Minibinder designs against GlcG protein

Target, GlcG protein: MQTTLNLGEAEARLAIDACVHALKTRGKAGVVAVGDSHGELLALWRTDGCALPPIVIAQNKVYTAARVRGPSGDLGRAAQIDGSDVHYHGDARYVGWDGGAPVIYNGQCIGAVAVSGLSGVEDLEIAHIGITAILNSLDA

Starting binder: EKPKFERARIWYDELAKRYYLFLYTKRGTMLAVYVFDENGELLEGQLIYPVDLDGESPKEIFDRYFEEFLEERR

Predicted complex (target, then binder):
């Protein structure tokens, strides 16, 4: 018997709101995804003006970050260095692009947040703003 | 061996009333995020990877990059 600590809908809403505000403050359009500790989707938000590919890409970044417990872009960089391929996991939902990161609480991965639609650096920065909003809500 | 950061960026979140200091390697790997209040005081930090700050505190790094941040907002 095992239990897992996971983000809920309230934490997902906090991350969505923080990330969407950050997107608007930067004058950008994007997709924000939030997942639980397994990388399964809790919330998805697309701002107006965003292209279509980010819809799936943001979800795949969440999936990847939660499953490997690390930034999605680092998985892609590691694969390139090793002469490997992210898809050797045997799962098409893995992606090696920056913009997804796990939510680590007391040393545990309890979910993930991702952004897609901007540069990889900006996507990841905004994802971390969402993660910070979640973590602050848990320390109250 | 802990990597040194090569780049930093500051961003202000008007919703949270917080400054974020993001530290990166030369290749663009994010190493750490530090959060500061509106007075520039450190609230928290998250290490994504161990990072060598080269003897500086997060506050000292924030202050060093803050002038560039202010110039960009003008």
């Amino acid at each position: 018997m095992q239990t897992t600590l996971n983000l809920g809908e309230a934490e997902a809403r906090l991350a969505i709101d923080a990330c969407v505000h950050a997107l608007k403050t930067r004058g950008k359009a994007g997709v924000v995804a939030v997942g639980d500790s397994h990388g399964e989707l809790l919330a998805l938000w697309r701002t107006d003006g965003c292209a279509l590919p980010p819809i799936v890409i943001a979800q795949n970044k969440v999936y990847t970050a939660a499953r490997v417990r690390g930034p999605s872009g680092d998985l892609g960089r590691a694969a390139q260095i090793d002469g490997s391929d992210v898809h050797y996991h045997g799962d098409a939902r893995y992606v090696g692009w920056d913009g997804g990161a796990p939510v680590i609480y007391n040393g545990q991965c309890i979910g993930a947040v991702a952004v897609s639609g901007l540069s990889g650096v900006e996507d990841l920065e905004i994802a971390h703003i969402g993660i910070t909003a979640i973590l602050n809500s848990l320390d109250a | 061996e802990k990597p040194k950061f090569e780049r930093a960026r500051i961003w202000y979140d008007e919703l949270a009333k917080r400054y974020y200091l993001f530290l990166y390697t030369k290749r663009g790997t994010m190493l750490a995020v530090y959060v500061f209040d509106e007075n520039g005081e450190l609230l928290e930090g998250q290490l994504i990877y161990p990072v060598d700050l080269d003897g500086e505190s997060p506050k000292e790094i924030f202050d060093r990059y803050f002038e560039e941040f202010l110039e960009e907002r003008r």

All structures and outcomes here were computed, so each comparison rests on a prediction rather than an experiment.

Design 1. With E14Y and I48V, the binder scored below the starting design. Binder Glu14 had only grazed target His21, while Ile48 had rested against target Pro71 and His128. The variant could not be placed reliably on the target, so its contacts offered no explanation. The start remained the running best.

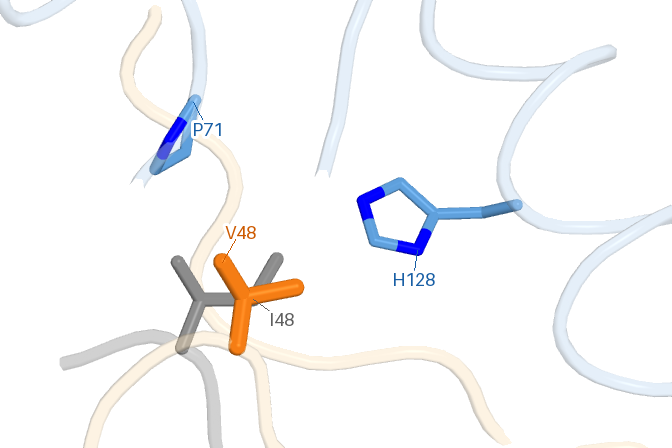
I48V near target Pro71 and His128, with the old side chain gray, the new one orange and target residues blue. The close-ups each come from a single predicted structure, whose polar contacts are dashed; the description keeps to bonds found in a majority of the models.

Design 2. R9N with Y49F was probably a poorer predicted binder than the start. Binder Arg9, on the first strand, had formed a salt bridge with target Glu125, and loop residue Tyr49 had hydrogen-bonded to target Asp74. Asparagine lacks the charge and phenylalanine the hydroxyl, but the new binding position was too uncertain to show whether either mattered.

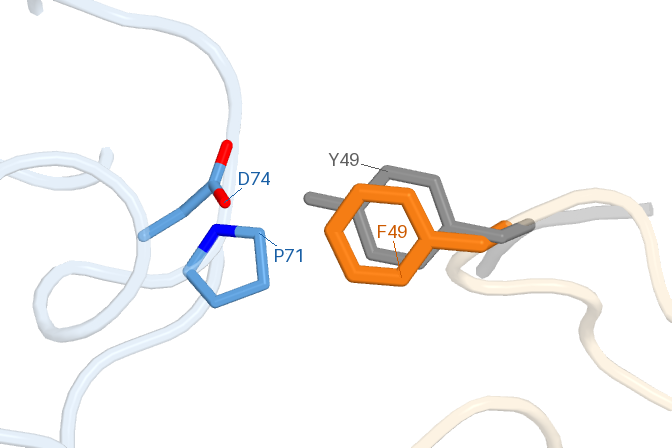
Y49F beside target Pro71 and Asp74.

Design 3. A16Q and I48S together scored far above the start and became the running best. Binder Ala16 had made no lasting contact from its loop. The longer Gln16 lay against target Thr132 and Ala133, and hydrogen-bonded to Asn136 and the backbone of Ile129 and Ala133. Binder Ser48 gave up the isoleucine's contacts, while Gln46 gained a hydrogen bond to target His128. The reach and amide of Gln16 seemed the likeliest source of the gain, though neither change was tried alone.

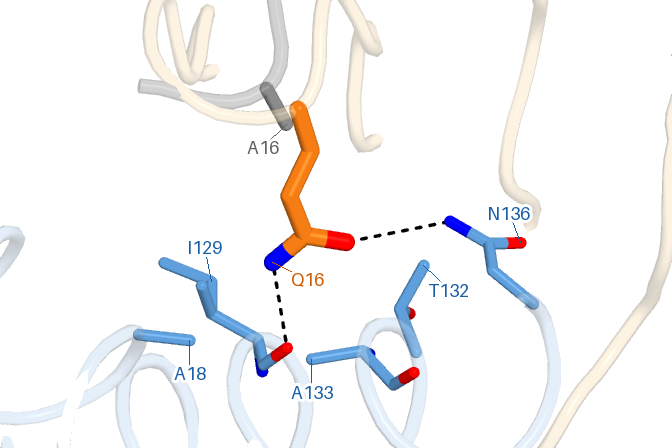
A16Q with target Ile129, Thr132, Ala133 and Asn136.

Design 4. Combining W11M and L47Q gave a poorer predicted binder than design 3. Binder Trp11 had covered target Thr25 and Arg26, whereas methionine touched Ile129 instead. On the binder's fourth strand, Gln47 lost the contact that leucine had made with target His128, and neighbouring Gln46 lost a hydrogen bond to target Thr132. Any of these shifts could have contributed.

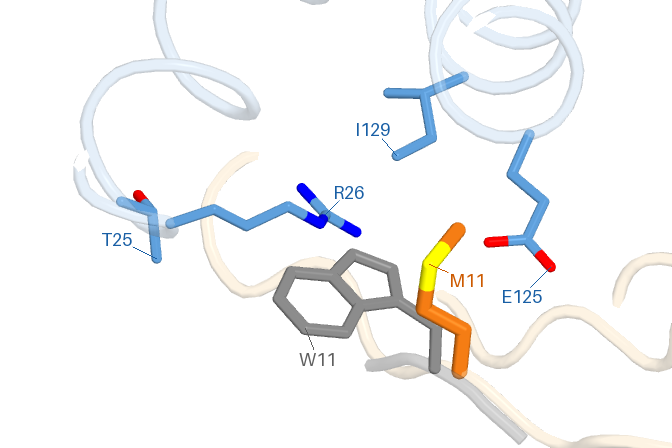
W11M among target Thr25, Arg26, Glu125 and Ile129.

Design 5. The pair F22Y and Y24W scored far below the running best. On the binder's second strand, Phe22 had leaned on target Glu125, and Tyr24 had touched target Val121 and hydrogen-bonded to Glu125. Both replacements are larger, so crowding against this helix was possible, but no dependable complex emerged to confirm it.

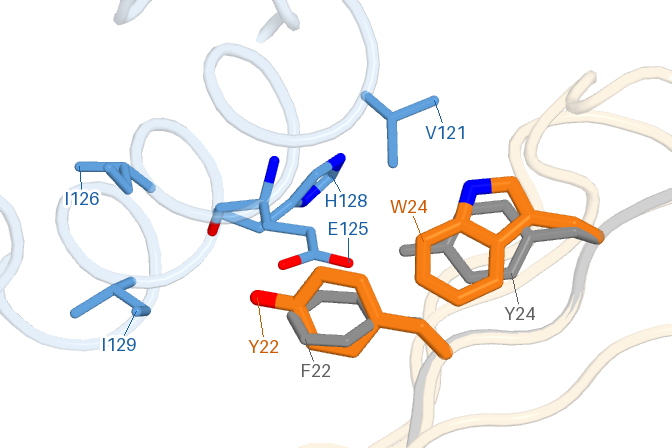
Y24W and F22Y overlaid on the earlier design's pose, near target Val121, Glu125 and His128.

Design 6. Q16E plus Y20R made a much poorer predicted binder. Binder Tyr20 had sat against target Ile129 and Thr132, hydrogen-bonding to the latter, and arginine brought a charge to that largely nonpolar spot. Glutamate at 16 kept glutamine's shape but could not donate hydrogen bonds to the target backbone. Both were plausible costs, although the variant's placement was unresolved.

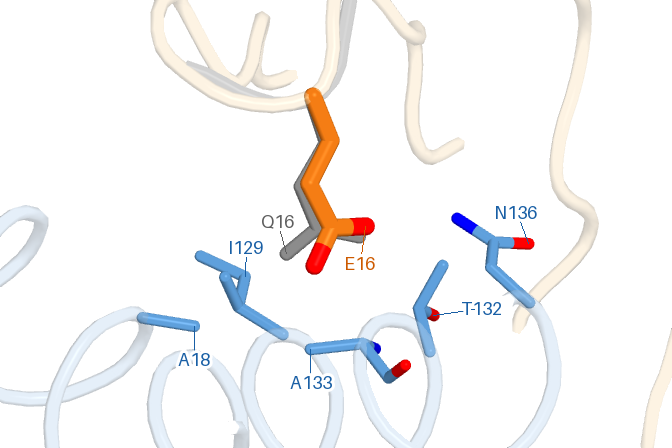
Q16E overlaid on the earlier design's pose, near target Ile129, Ala133 and Asn136.

Design 7. R9M and Q16S put the binder far below the running best. Methionine could not keep binder Arg9's salt bridge to target Glu125, and serine was probably too short to span the target residues that Gln16 had reached. The prediction settled on no clear arrangement, leaving both explanations tentative.

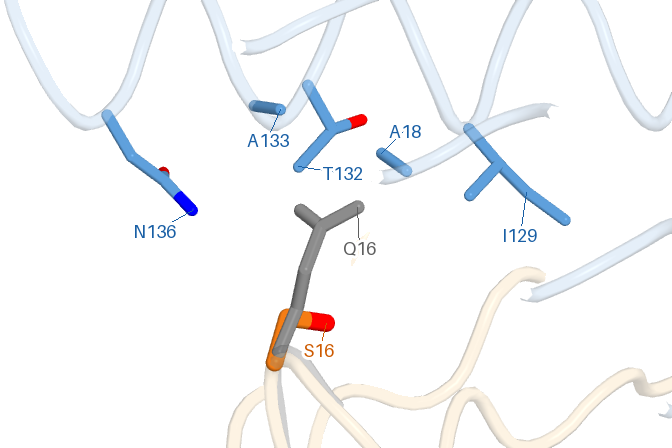
Q16S overlaid on the earlier design's pose, near target Ile129, Ala133 and Asn136.

Design 8. Carrying E14A and F22L, this design was a much poorer predicted binder. Binder Glu14 had been marginal, just brushing target His21, while Phe22 had set its ring against target Glu125. Losing that flat surface seemed the likelier cause, but there was no trustworthy complex to check.

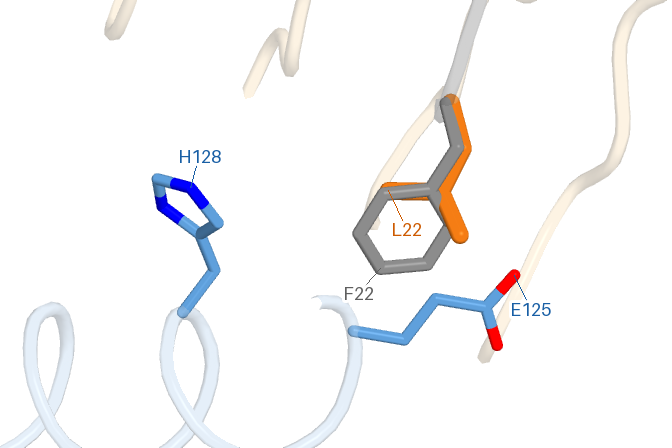
F22L overlaid on the earlier design's pose, near target Glu125 and His128.

Design 9. Y20L with Y49F scored below design 3. Binder Leu20 still met target Ile129 but no longer Thr132. Phe49 lay against target Pro71, having lost tyrosine's contact and hydrogen bond with Asp74. Binder Gln16, though unchanged, also lost its hydrogen bonds to the target backbone, suggesting that the changes had disturbed the fit nearby.

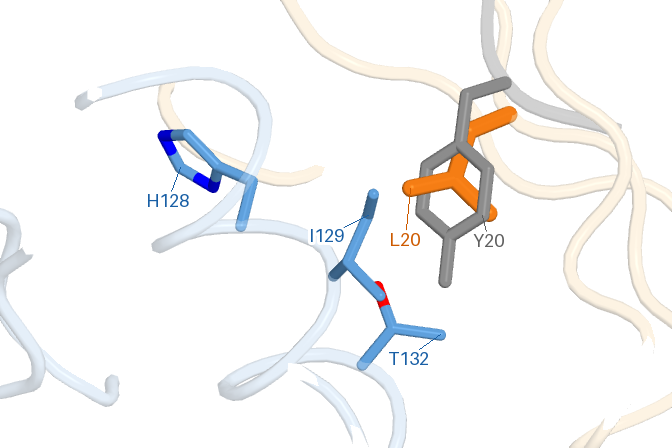
Y20L beside target His128, Ile129 and Thr132.

Design 10. Y20F and M30F yielded a better predicted binder, which replaced design 3 as the running best. Binder Phe20 kept both target Ile129 and Thr132 in contact without tyrosine's hydrogen bond, suggesting that the ring mattered more than the hydroxyl. In the loop, Phe30 covered target Leu124, Glu125 and His128, as methionine had. Binder Val35 also reached target Thr132, and Leu47 reached target Pro102 and Ile104. Better nonpolar packing may have accounted for the gain.

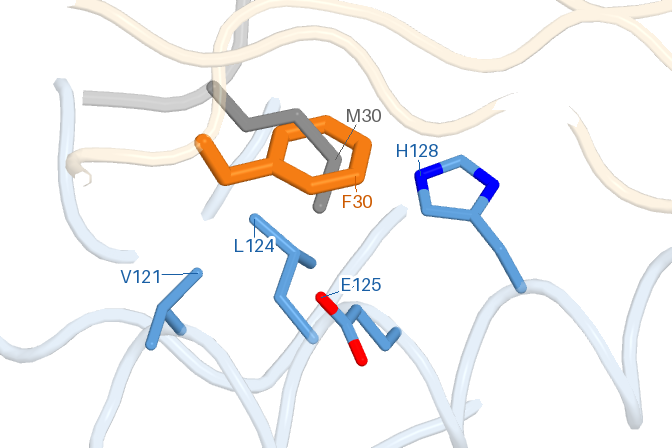
M30F against target Val121, Leu124, Glu125 and His128.

Design 11. The changes T29N, F30L, E44R and Q46I scored above design 10 and were carried forward. Binder Glu44 had made no stable contact, but Arg44 lay along target Leu135, hydrogen-bonded to Asn136 and formed a salt bridge with Asp139. Binder Leu30 kept target Leu124 and Glu125 but lost His128, and Asn29 and Ile46 made only glancing contacts. Binder Phe22 gained target Ile129, while Leu47 lost target Pro102 and Ile104. Reversing the charge near Asp139 was the most evident chemical advantage, although it was not isolated.

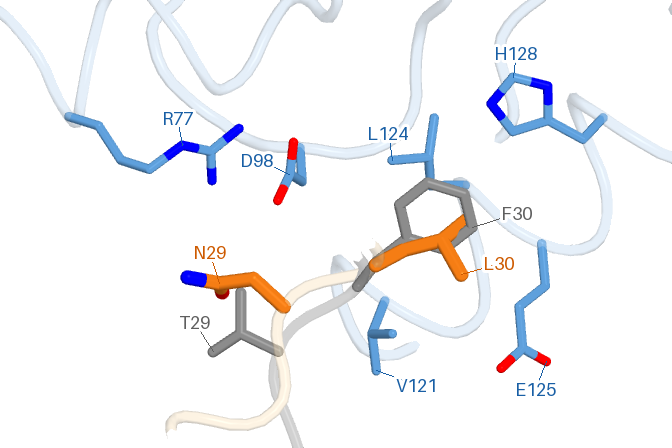
F30L and T29N near target Arg77, Asp98, Leu124 and Glu125.

Design 12. With W11E and V33T added, the design was a better predicted binder and became the running best. Binder Glu11 traded tryptophan's contacts with target Thr25 and Arg26 for a salt bridge to Arg26, despite lying near the target's negative Glu125. On the third strand, Thr33, similar in shape to valine, stayed against target His128 and added a hydrogen bond to it. Binder Leu30 regained His128, and Ile46 settled against target His128 and Ile131. Either new polar pairing, or the closer packing, could have helped.

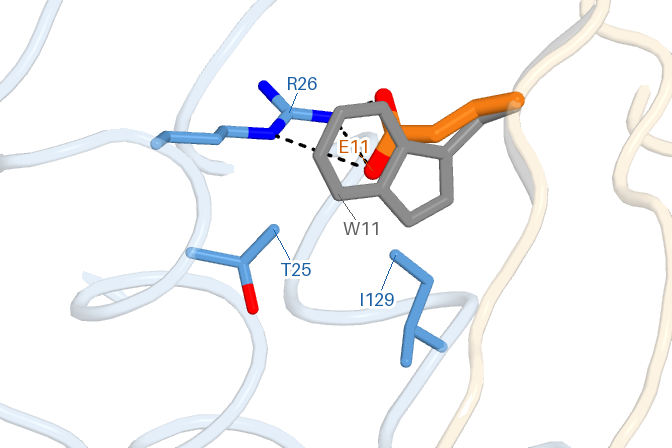
W11E beside target Thr25, Arg26 and Ile129.

Design 13. R9P and F20Y scored far below design 12. Binder Pro9 lost the salt bridge to target Glu125, and Phe22 lost contact with target Ile129. Binder Tyr20 touched the same target residues as phenylalanine, Ile129 and Thr132. Suspicion therefore fell mainly on proline, which removes the charge and also lacks the backbone NH used in strand pairing.

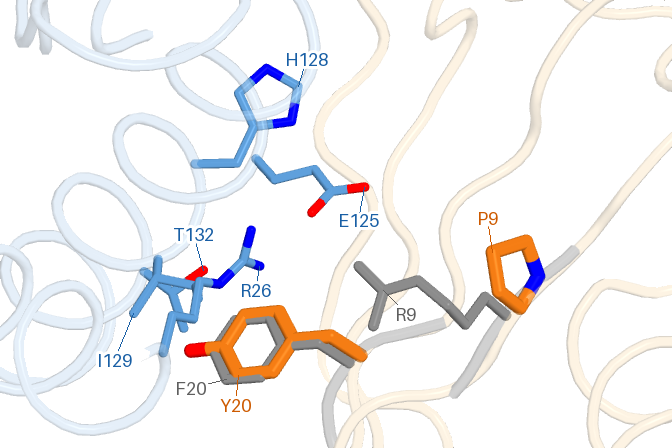
F20Y and R9P near target Arg26, Glu125, Ile129 and Thr132.

Design 14. Q16D combined with F20P was a poorer predicted binder. Binder Asp16 merely skimmed target Ala133, making none of glutamine's hydrogen bonds, and Pro20 lost the ring's contacts with target Ile129 and Thr132. Both side chains were apparently too short to reach this part of the helix properly.

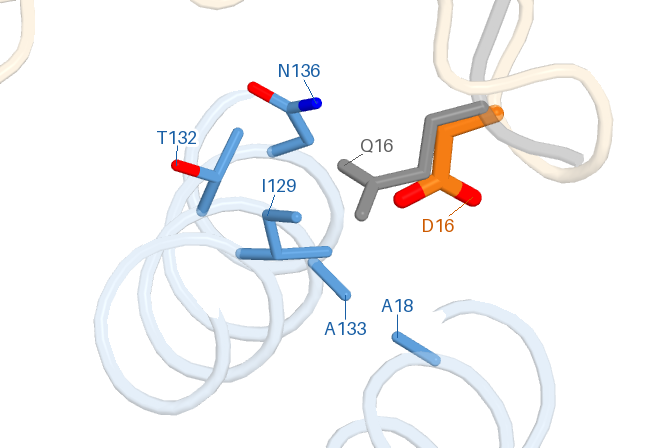
Q16D with target Ile129, Thr132, Ala133 and Asn136.

Design 15. Together, R9N, Y24R, T33S and I46E scored far below the running best. Binder Asn9 lost the salt bridge to target Glu125. Arg24 formed one in its place but gave up tyrosine's packing against target Val121 and Glu125. Binder Ser33 kept only the hydrogen bond to target His128, and Glu46 lost isoleucine's contacts with target His128, Ile131 and Thr132. The new salt bridge apparently could not offset the combined losses.

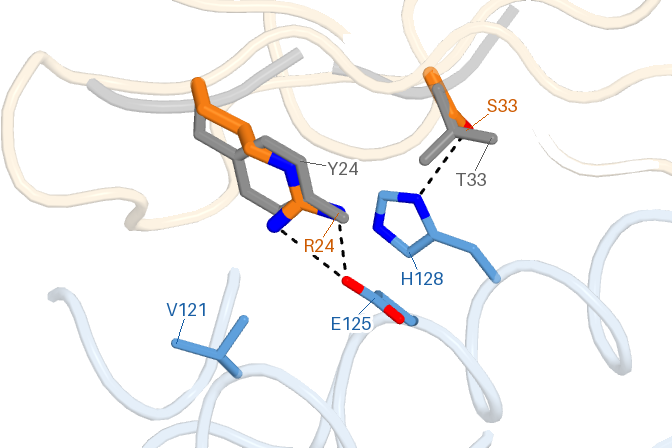
Y24R and T33S near target Val121, Glu125 and His128.

Design 16. Q16E with L30K produced a much poorer predicted binder. Binder Leu30 had nestled against target Leu124, Glu125 and His128, and lysine put a charge where only nonpolar residues had served so far. Glutamate again removed binder Gln16's hydrogen-bond donor. The complex was too uncertain to separate these effects.

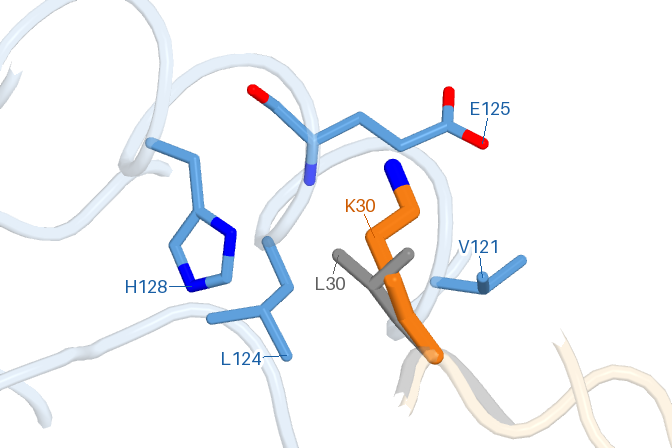
L30K overlaid on the earlier design's pose, near target Leu124, Glu125 and His128.

Design 17. E11D and Y24S scored about level with design 12, which stayed the running best. Binder Asp11 preserved the salt bridge to target Arg26. Ser24 lost all of tyrosine's contacts, while Asn29 gained a hydrogen bond to target Arg77 and Gln16 gained contact with target Thr132. Those gains may have compensated, and Tyr24 appeared dispensable in this setting.

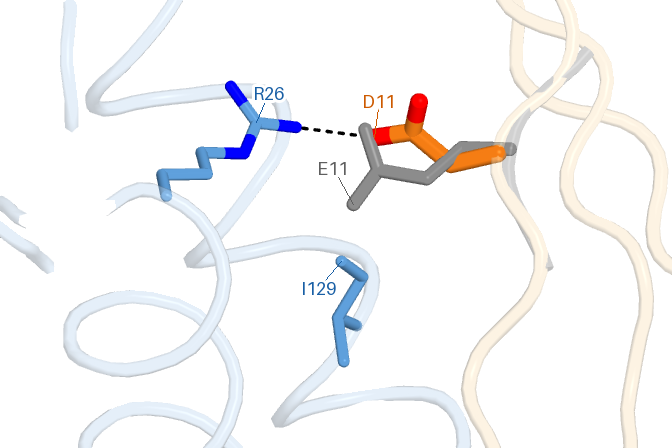
E11D beside target Arg26 and Ile129.

Design 18. R18H, Y24F, L30K and I46W made a much poorer predicted binder. Binder Arg18 had only brushed target Asn136. Phe24 could not hydrogen-bond to target Glu125, but design 17 had tolerated losing that bond. The charge of binder Lys30, or the bulk of Trp46 where isoleucine had met target His128, Ile131 and Thr132, seemed likelier causes. No reliable placement was available to decide.

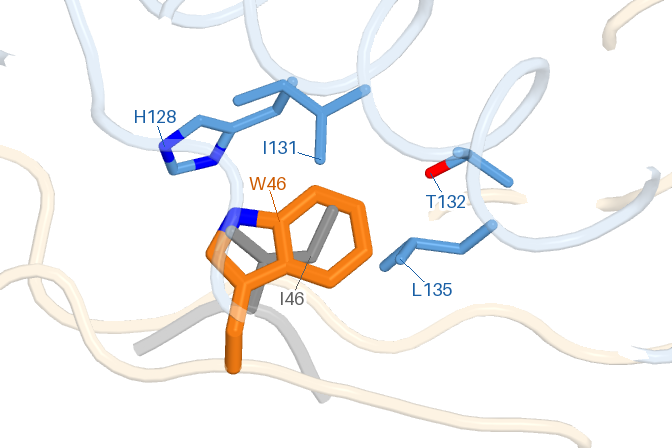
I46W overlaid on the earlier design's pose, near target His128, Ile131, Thr132 and Leu135.

Design 19. Q16M and Y49D scored about the same as the running best and were not kept. Binder Met16 lay across target Ile129, Thr132 and Ala133 without glutamine's hydrogen bonds, suggesting that a long, uncharged side chain could also serve through packing. Binder Asp49 lost tyrosine's hydrogen bonds to target Asp74 and Arg77 and sat near the like charge of Asp74. The contacts did not explain why this cost so little overall.

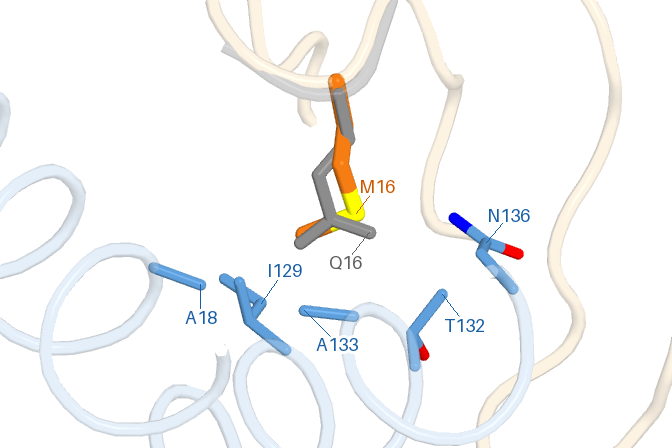
Q16M with target Ile129, Thr132, Ala133 and Asn136.

Design 12 was the best overall, a far better predicted binder than the start, with a confidently modelled interface. It carried W11E, A16Q, Y20F, T29N, M30L, V33T, E44R, Q46I and I48S.

Final binder: EKPKFERARIEYDELQKRYFLFLYTKRGNLLATYVFDENGELLRGILSYPVDLDGESPKEIFDRYFEEFLEERR

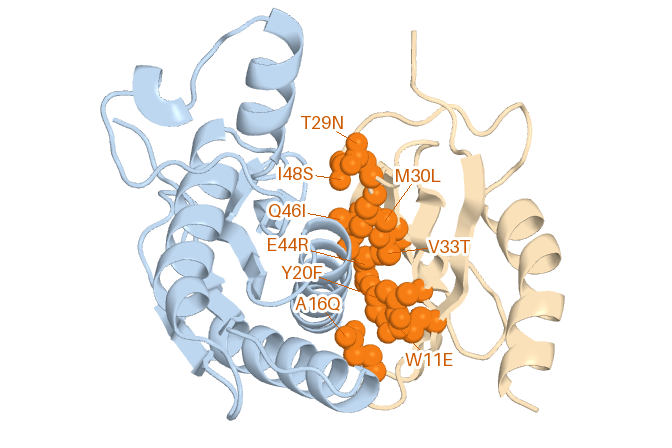
The whole final complex, with the target pale blue, the binder pale orange and side chains that differ from the start as orange spheres.

The predictions favored a binder that covered the target's helical surface from Val121 to Asp139, with mostly nonpolar packing in the middle and matched charges around it. Because changes always came in groups, each preference is an inference. At the centre, they favored phenylalanines at binder positions 20 and 22 against target Glu125, Ile129 and Thr132, a nonpolar residue at 30 against target Leu124, and isoleucine at 46 against target Ile131. Threonine at 33 offered both packing and a hydrogen bond to target His128. Position 16 suited a long, uncharged side chain, glutamine or possibly methionine, beside target Ala133.

Around that centre, the favored pairings were binder Arg9 with target Glu125, an acidic residue at 11 with target Arg26, and binder Arg44 with target Asp139. Binder Tyr24 and Tyr49 added hydrogen bonds, but each was replaced once without a clear net cost. The predictions disfavored designs that removed Arg9, put a short or acidic residue at 16, replaced Phe22, or placed proline in the contacting strands. They also went against designs with a charge at 20, 30 or 46, or with tryptophan at 24 or 46.